A helix bearing both charged and oily side chains, flanked by loops, forms the surface that our antibody Fv covers. It belongs to a MoaD/ThiS family protein from a Desulfurococcaceae archaeon.

The target sequence: MVRVIYAGALRELAGVAEDVLRLPGGEVGLGELLRRLVVLRPGLALAERVSPMIWVFVNGRQVLPTDSVRVRDGDTVLLMPPLYEGG

The starting binder: VH: QVQLVQSGAEVKKPGASVKVSCKASGYTFTFAIMHWVRQAPGQGLEWMGEINIKTGKTNYNEKFNTRVTMTRDTSTSTVYMELSSLRSEDTAVYYCVLELFWNLGGLNNYWGQGTTVTVSS VL: DIQLTQSPSFLSASVGDRVTITCSASTSIFSLEWYQQKPGKAPKLLIYTTSMLQSGVPSRFSGSGSGTEFTLTISSLQPEDFATYYCHQKDSLPFTFGQGTKLEIK

This is the structural model for those sequences.
Amino acid sequence: MVRVIYAGALRELAGVAEDVLRLPGGEVGLGELLRRLVVLRPGLALAERVSPMIWVFVNGRQVLPTDSVRVRDGDTVLLMPPLYEGG
Amino acid sequence: QVQLVQSGAEVKKPGASVKVSCKASGYTFTFAIMHWVRQAPGQGLEWMGEINIKTGKTNYNEKFNTRVTMTRDTSTSTVYMELSSLRSEDTAVYYCVLELFWNLGGLNNYWGQGTTVTVSS
Amino acid sequence: DIQLTQSPSFLSASVGDRVTITCSASTSIFSLEWYQQKPGKAPKLLIYTTSMLQSGVPSRFSGSGSGTEFTLTISSLQPEDFATYYCHQKDSLPFTFGQGTKLEIK
């Protein structure tokens, strides 16, 4: 199971504060996980309209979708918009 | 517009090596993964591996064991795939495939034109 | 080591027919892609994340499924849809393709 937490405006776009997802092979690439979240929570597709970039953290470490990051059972993934409004 | 141009066709003998290049243009290399996929005549598609263009980290299909090596040269925007100890069953068209990541909703896949490698005695 | 098995391997159909191609995975997978390939050309992505239509792909194409069973549907077959279709998984290394389904027009 992977826990996905939505922060800031993403929480309202997703309609939930978090999701728990099953990983059939015990792991998955971050990019595939992110694509699945948009299918699961269609409101997340609107995130591109309010922010050109979404920050992703795996177990507290910031990552990019192009990093060769595998998300595994027990991991926590945090999605948040950039918070650069006056600091 | 993104373009991938691969090196020309190669004819090799069993036991030789081949190095196929894939030059990308029309974007920056910063947030991309290059995959290599091959297709033998009349056969299906086979994923060979990938290289993270920014970090150089690779993941290879174990079927090729240590025979495949992927490298990149960011100064020329070029990725290379080298296959050693060639056999007749390595005769195939080899494709580079660029995967771009932007935001959650943005994914673009671009395919090179293919490079034919023929292994014959 | 996820095996993808397509059904049927070969299909003959008429223009206007509804065509369905099935992809079965050896274990449950997170998502699936569908590719179209015409002779002498590189494959073209049709469907990503099981059901999302790639930009520029006609709306007569659709994808569905979950777990181990996935489908590609062409609602009204057109002459330009003569091609080979492949499913593809990127859930677990090594990434794999189905063996292909060759679609011929009667």
């Amino acid at each position: 199971m992977v826990r996905v937490i939505y922060a800031g405006a993403l929480r309202e776009l997703a309609g939930v504060a978090e999701d728990v997802l099953r990983l059939p092979g015990g792991e998955v690439g971050l990019g595939e996980l992110l694509r699945r979240l948009v299918v699961l929570r269609p409101g997340l597709a609107l995130a591109e309209r309010v922010s050109p970039m979404i920050w992703v953290f795996v177990n507290g470490r910031q990552v990019l979708p192009t990093d060769s990051v595998r998300v595994r059972d027990g991991d926590t993934v945090l999605l948040m918009p950039p918070l650069y409004e006056g600091g | 517009q993104v373009q991938l141009v691969q090196s020309g066709a190669e004819v090799k003998k069993p036991g030789a090596s081949v190095k196929v290049s894939c030059k990308a243009s029309g974007y920056t290399f910063t947030f991309a993964i290059m995959h290599w996929v091959r297709q033998a005549p009349g056969q299906g598609l086979e994923w060979m591996g990938e290289i993270n263009i920014k970090t150089g980290k690779t993941n290879y299909n174990e079927k090729f064991n240590t025979r495949v090596t992927m490298t990149r040269d960011t100064s020329t925007s070029t990725v290379y795939m080298e296959l050693s100890s060639l056999r007749s069953e390595d005769t195939a068209v080899y494709y580079c495939v660029l995967e771009l990541f932007w935001n959650l909703g943005g994914l673009n896949n671009y395919w090179g034109q293919g490079t034919t490698v023929t292994v014959s005695s | 080591d996820i095996q993808l098995t397509q059904s049927p391997s070969f299909l003959s159909a008429s223009v206007g027919d509804r065509v369905t191609i099935t992809c079965s995975a050896s274990t449950s997978i997170f998502s699936l892609e569908w590719y179209q390939q015409k002779p002498g050309k590189a494959p073209k992505l049709l469907i990503y994340t099981t059901s999302m239509l790639q930009s520029g792909v006609p709306s007569r194409f659709s994808g569905s499924g979950s777990g181990t069973e996935f489908t590609l549907t062409i609602s009204s077959l057109q002459p330009e849809d003569f091609a080979t279709y492949y499913c593809h998984q990127k859930d677990s290394l090594p990434f794999t393709f189905g063996q292909g389904t060759k679609l011929e027009i009667k």

Every structure and binding effect here comes from computation, not experiment. Numbering is sequential along each chain, and binder residues are marked heavy-chain or light-chain; all others are the target's. At the outset, the light chain covers helix residues E32, R36 and V39, while heavy-chain loops reach L34, R35, I54 and T66. Each variant is compared with the best design so far, the parent sequence.

Will light-chain F to Y at position 30 let the binder engage the target more strongly? The phenylalanine, in CDR-L1, lies against L21, E32, L33 and R36. No, less strongly, by prediction. The variant has no reliable modelled placement, so we can only suspect that a hydroxyl fits this partly oily site poorly.

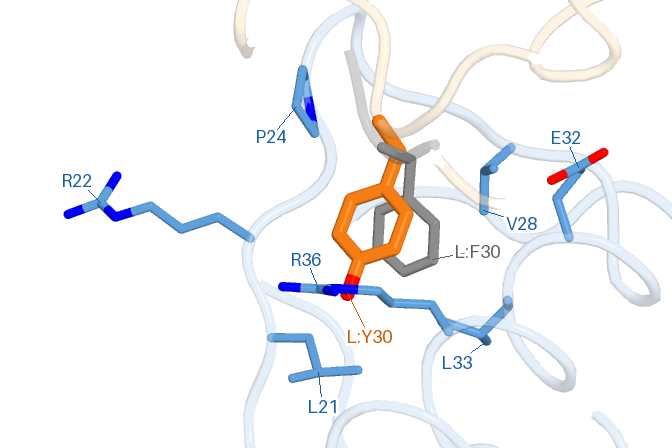
Light-chain F to Y at position 30, old side chain gray and new orange, with target residues including L33 and R36 in blue. Throughout, dashed lines are the polar contacts of just the one model drawn; the discussion ignores those that don't recur across predictions.

Good or bad for binding: heavy-chain E to M at position 50 and N to L at position 103, with light-chain L to D at position 93? The glutamate grazes S68 and the original leucine R70; the asparagine contacts E48, M53 and I54 and hydrogen-bonds to the S51 backbone. Bad, the prediction says. The new contacts are uncertain. Leucine's side chain cannot replace that hydrogen bond, but any of the mutations could be responsible.

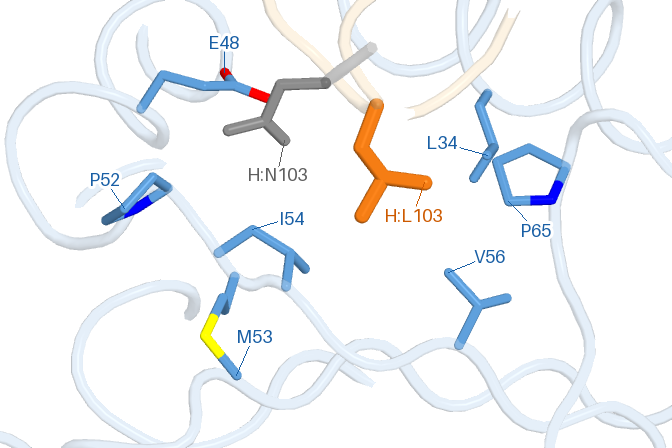
Heavy-chain N to L at position 103, near target E48, M53 and I54.

What happens to binding when the binder carries light-chain S to Y at position 28? The serine rests on P24. Predicted binding deteriorates. No dependable arrangement emerges; perhaps the ring is too bulky beside this target loop.

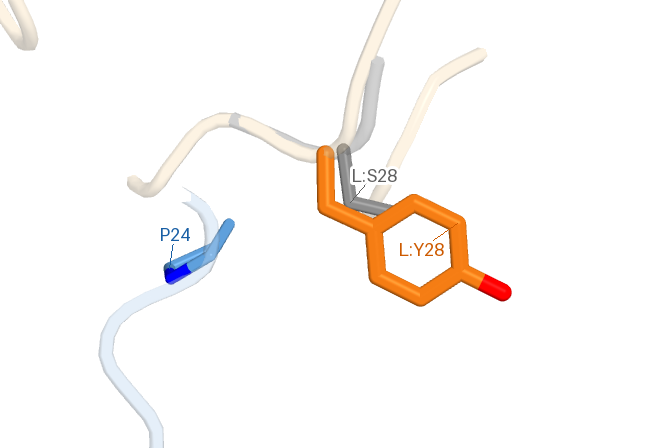
Light-chain S to Y at position 28, overlaid on the parent's pose beside target P24.

Compared with the parent sequence, has light-chain S to R at position 31 improved binding? The serine hydrogen-bonds to E32. No, predicted binding has declined. Arginine could in principle pair with glutamate, but no trustworthy structure shows it doing so. It may be too long for so close a partner.

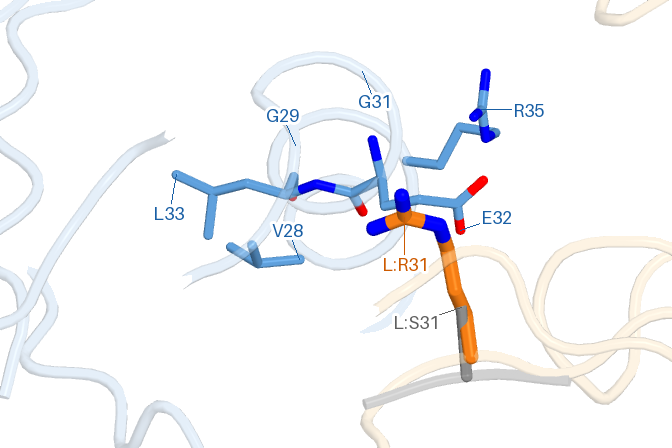
Light-chain S to R at position 31, overlaid on the parent's pose near target E32 and R35.

Will heavy-chain L to V at position 104 give a stronger grip? This CDR-H3 leucine nestles against L34 and I54. No, a weaker one is predicted. Where valine settles is unclear, though its shorter, beta-branched side chain may lose reach or alter the loop's shape.

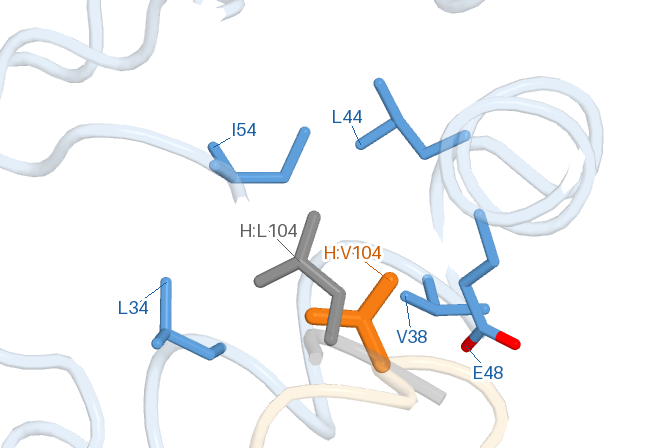
Heavy-chain L to V at position 104, among target L34, V38 and I54.

Good or bad: heavy-chain F to G at position 101 and L to V at position 104, plus light-chain S to K at position 31? The phenylalanine touches R35, P65 and T66, the leucine L34 and I54, and the serine E32. Bad, as computed, with the geometry unresolved. The valine is already unfavorable alone, so this says little about glycine or lysine.

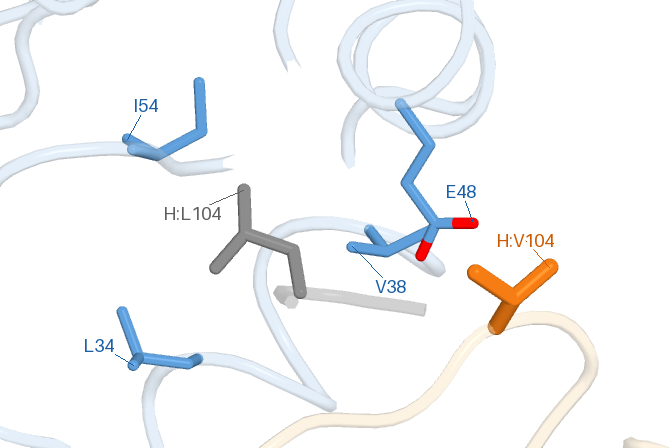
Heavy-chain L to V at position 104, overlaid on the parent's pose near target L34 and I54.

What happens with heavy-chain N to E at position 59, alongside light-chain F to Y at position 30 and S to E at position 31? The asparagine brushes S68, the phenylalanine leans on the helix, and the serine bonds to E32. Binding is expected to deteriorate. Without a firm structure, repulsion from E32 is only a guess, and the tyrosine alone might explain the loss.

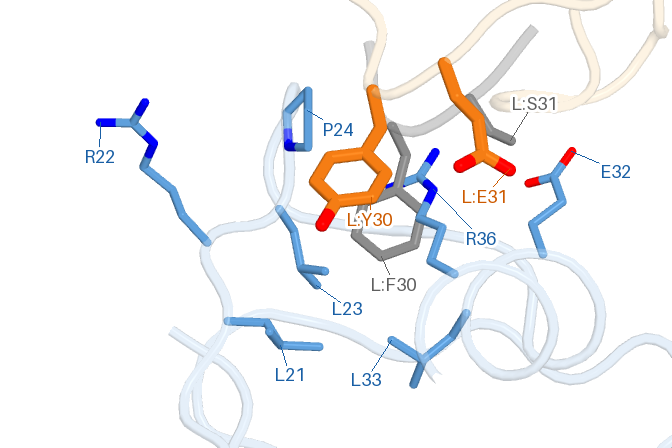
Light-chain F to Y at position 30 and S to E at position 31, near target E32, L33 and R36.

Has binding improved with heavy-chain F to I at position 101 and N to V at position 103, plus light-chain S to R at position 31? The old residues supply, respectively, packing around P65 and hydrogen bonds to S51 and E32. No, computed binding has declined. The contacts cannot be read reliably, and the arginine, unfavorable by itself, obscures the other mutations' effects.

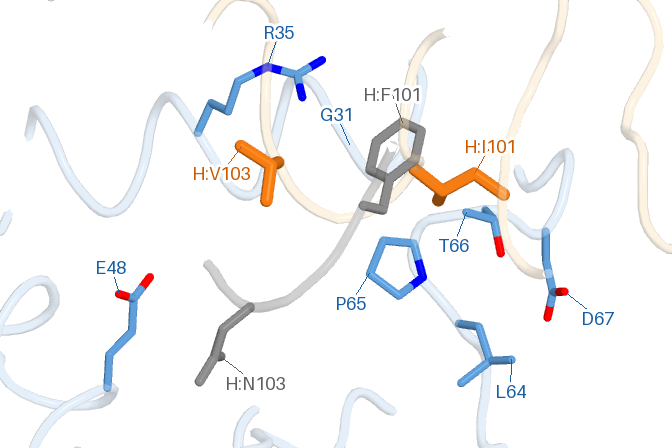
Heavy-chain F to I at position 101 and N to V at position 103, overlaid on the parent's pose near target R35, E48 and P65.

Will light-chain F to V at position 30 engage the target more strongly? Again we replace the ring lying against L21, E32, L33 and R36. No, less strongly in the model, which leaves the placement doubtful. Since tyrosine also loses, this site seems to prefer a broad, wholly nonpolar side chain.

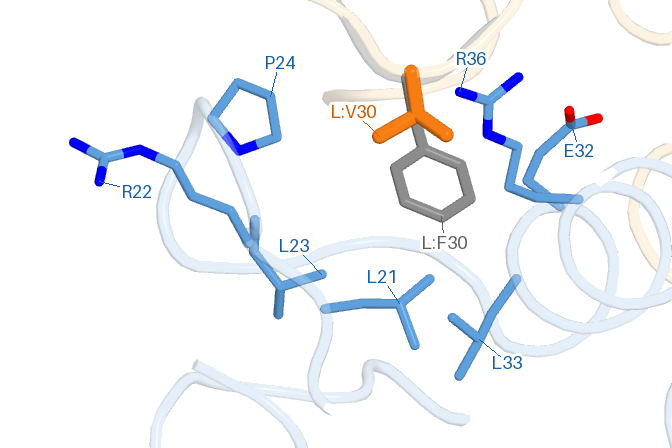
Light-chain F to V at position 30, overlaid on the parent's pose near target L21, L33 and R36.

Good or bad for binding: heavy-chain G to Y at position 105? The glycine makes no consistent target contact. Bad, by prediction, so the starting design remains the parent sequence. With no settled structure, contacts offer no explanation; CDR-H3 may need glycine's flexibility or small size.

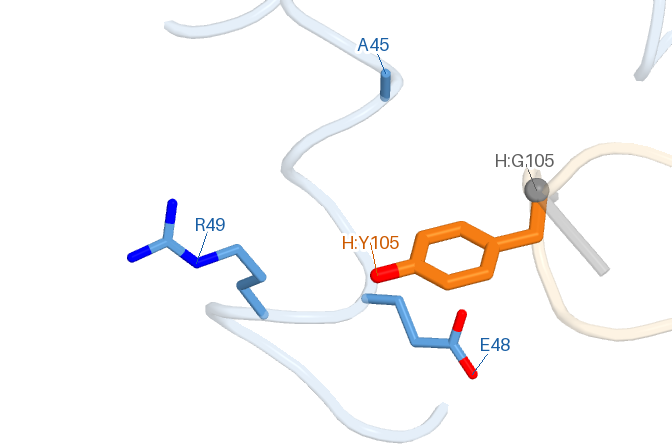
Heavy-chain G to Y at position 105, near target A45, E48 and R49.

What happens when the binder carries light-chain S to N at position 31? Recall the serine's hydrogen bond to E32. Predicted binding improves, and this becomes the parent sequence. Asparagine bonds to both the side chain and the backbone of E32, while light-chain F30 trades contact with L21 for P24. A compact, neutral amide plausibly reaches further than serine without the length or charge of arginine, lysine or glutamate.

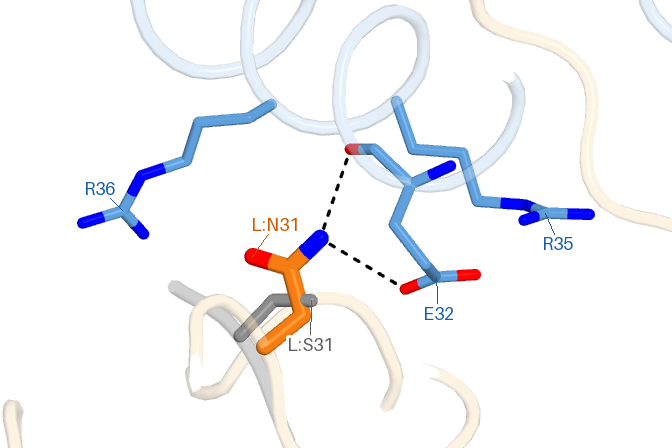
Light-chain S to N at position 31, beside target E32, R35 and R36.

Has binding improved with heavy-chain I to T at position 33, N to A at position 103 and L to Q at position 104? In this parent, the isoleucine contacts T66, the asparagine only skims E48, and the leucine meets L34 and I54. No, predicted binding is on a par, and the mutations are not kept. Threonine makes no lasting contact, while alanine and glutamine graze E48. Heavy-chain F31 and L107 lose packing, but heavy-chain F101 and W102 pick up L34, which may compensate.

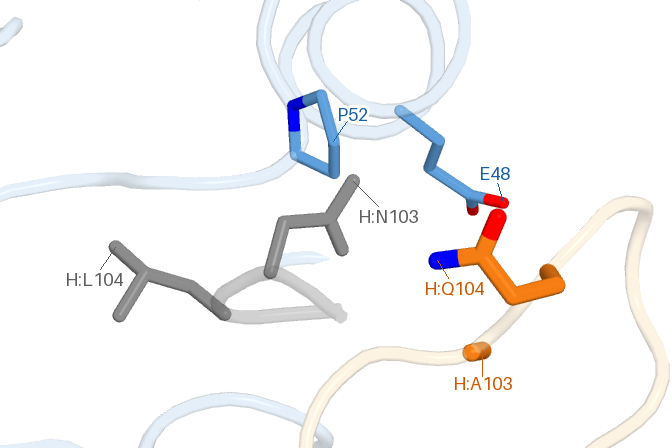
Heavy-chain N to A at position 103 and L to Q at position 104, near target E48 and P52, with the parent overlaid on the new pose.

Will light-chain I to L at position 29 let the binder hold more strongly? The isoleucine hardly reaches P24. Yes, more strongly by prediction, and the mutation carries forward. Leucine touches P24 just as lightly, so local contacts do not explain the gain. Elsewhere, heavy-chain N59 acquires a hydrogen bond to S68, perhaps reflecting a shift in how the binder sits.

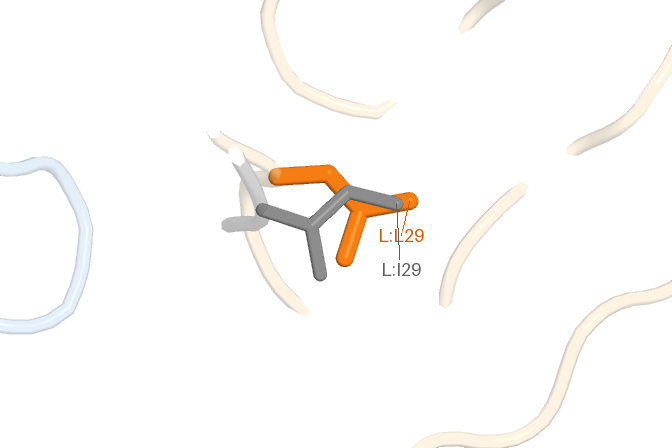
Light-chain I to L at position 29, with no target residue close enough to draw.

Good or bad: heavy-chain K to N at position 54 and W to R at position 102, with light-chain D to N at position 91? The lysine has no regular partner, the tryptophan rests on E48, and the aspartate sits near the likewise negative E32 while making a backbone hydrogen bond with R70. Good, as computed, and all three enter the parent sequence. Arginine forms a salt bridge with E48, light-chain N91 keeps the R70 bond without the repulsion, and heavy-chain N54 stays unengaged. Better charge matching may outweigh lost hydrogen bonds to T66 and S68 and a new approach of heavy-chain E99 to the acidic D67, though no single mutation can take the credit.

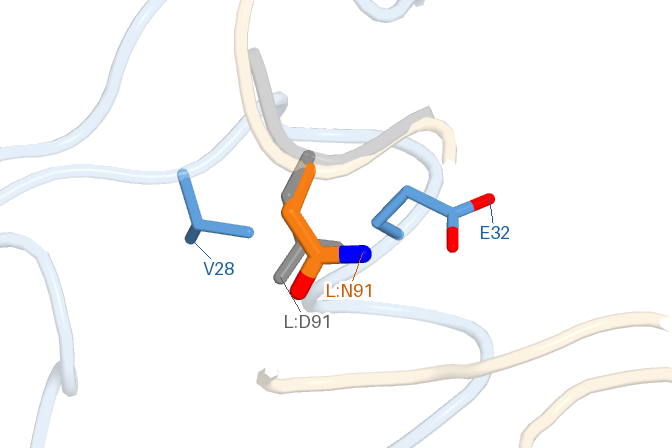
Light-chain D to N at position 91, near target V28 and E32.

What happens with heavy-chain F to S at position 29, F to V at position 101 and L to A at position 107? The first phenylalanine has no stable target contact, the second covers P65 and T66, and the leucine presses on R35. Modelled binding improves, and all three are kept. Valine retains P65 and T66 and adds L64, alanine scarcely reaches R35, and serine remains unengaged. Smaller side chains may let CDR-H3 settle closer to the target loop, but their separate effects are unknown.

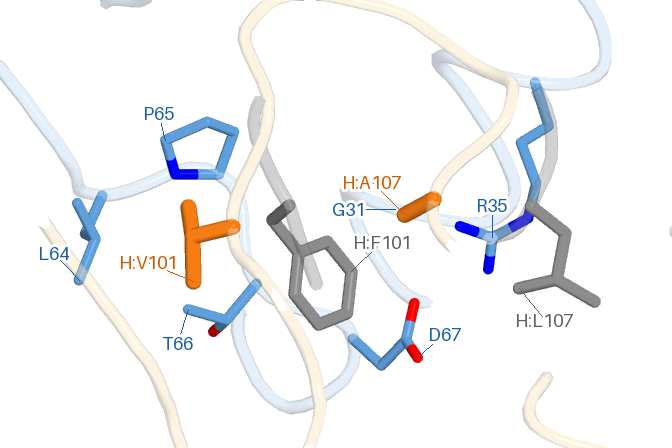
Heavy-chain F to V at position 101 and L to A at position 107, near target R35, L64, P65 and T66.

Against the parent sequence, has heavy-chain L to Y at position 104 improved binding? The leucine now lies against L34 and L44. No, predicted binding has declined sharply, and leucine stays. No credible placement is found; a rigid, bulky ring probably crowds this spot.

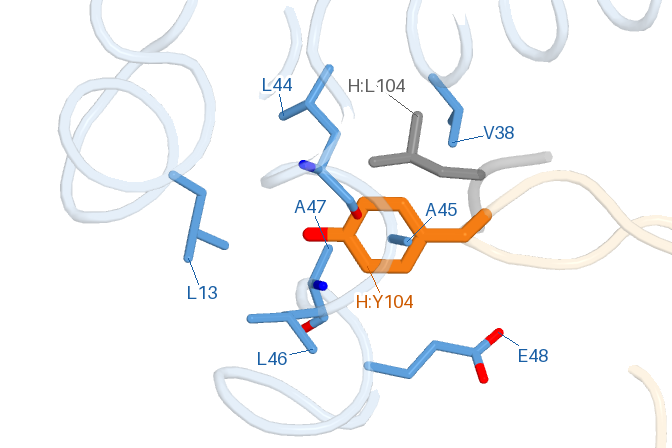
Heavy-chain L to Y at position 104, overlaid on the parent's pose near target V38, L44 and E48.

The best design, predicted to bind far better than the start, thus carries the new light-chain residues L29, N31 and N91 and heavy-chain residues S29, N54, V101, R102 and A107.

Its sequence: VH: QVQLVQSGAEVKKPGASVKVSCKASGYTSTFAIMHWVRQAPGQGLEWMGEININTGKTNYNEKFNTRVTMTRDTSTSTVYMELSSLRSEDTAVYYCVLELVRNLGGANNYWGQGTTVTVSS VL: DIQLTQSPSFLSASVGDRVTITCSASTSLFNLEWYQQKPGKAPKLLIYTTSMLQSGVPSRFSGSGSGTEFTLTISSLQPEDFATYYCHQKNSLPFTFGQGTKLEIK

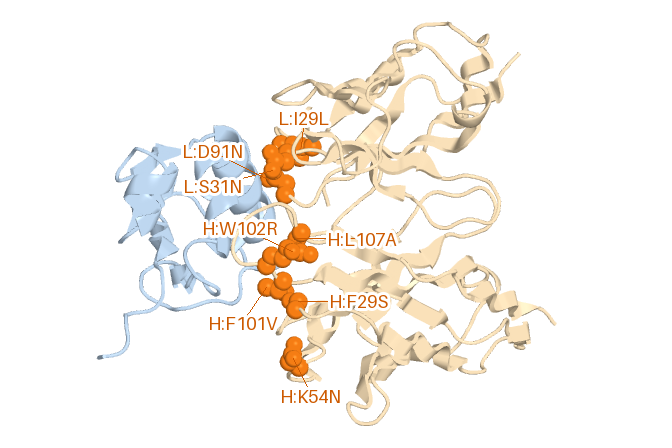
The whole final complex, target pale blue and binder pale orange, with side chains that differ from the start as orange spheres.

So what does this target want? Along its helix, the predictions favor phenylalanine at light-chain position 30, against L33 and R36, and a compact amide at light-chain position 31, bonding to E32 and, in the final model, R36. Beside them, they prefer a small light-chain S28 and a leucine at light-chain position 29. Heavy-chain L104 suits the oily L34 and L44, although glutamine is tolerated there in one combination. Grouped mutations give more tentative support to a neutral light-chain position 91 near E32, a positive heavy-chain position 102 near E48, and a compact hydrophobe at heavy-chain position 101 against L64 to T66. The predictions discourage tyrosine or valine at light-chain position 30 and heavy-chain position 104, long charged side chains at light-chain position 31, and bulky rings at light-chain position 28 or heavy-chain position 105.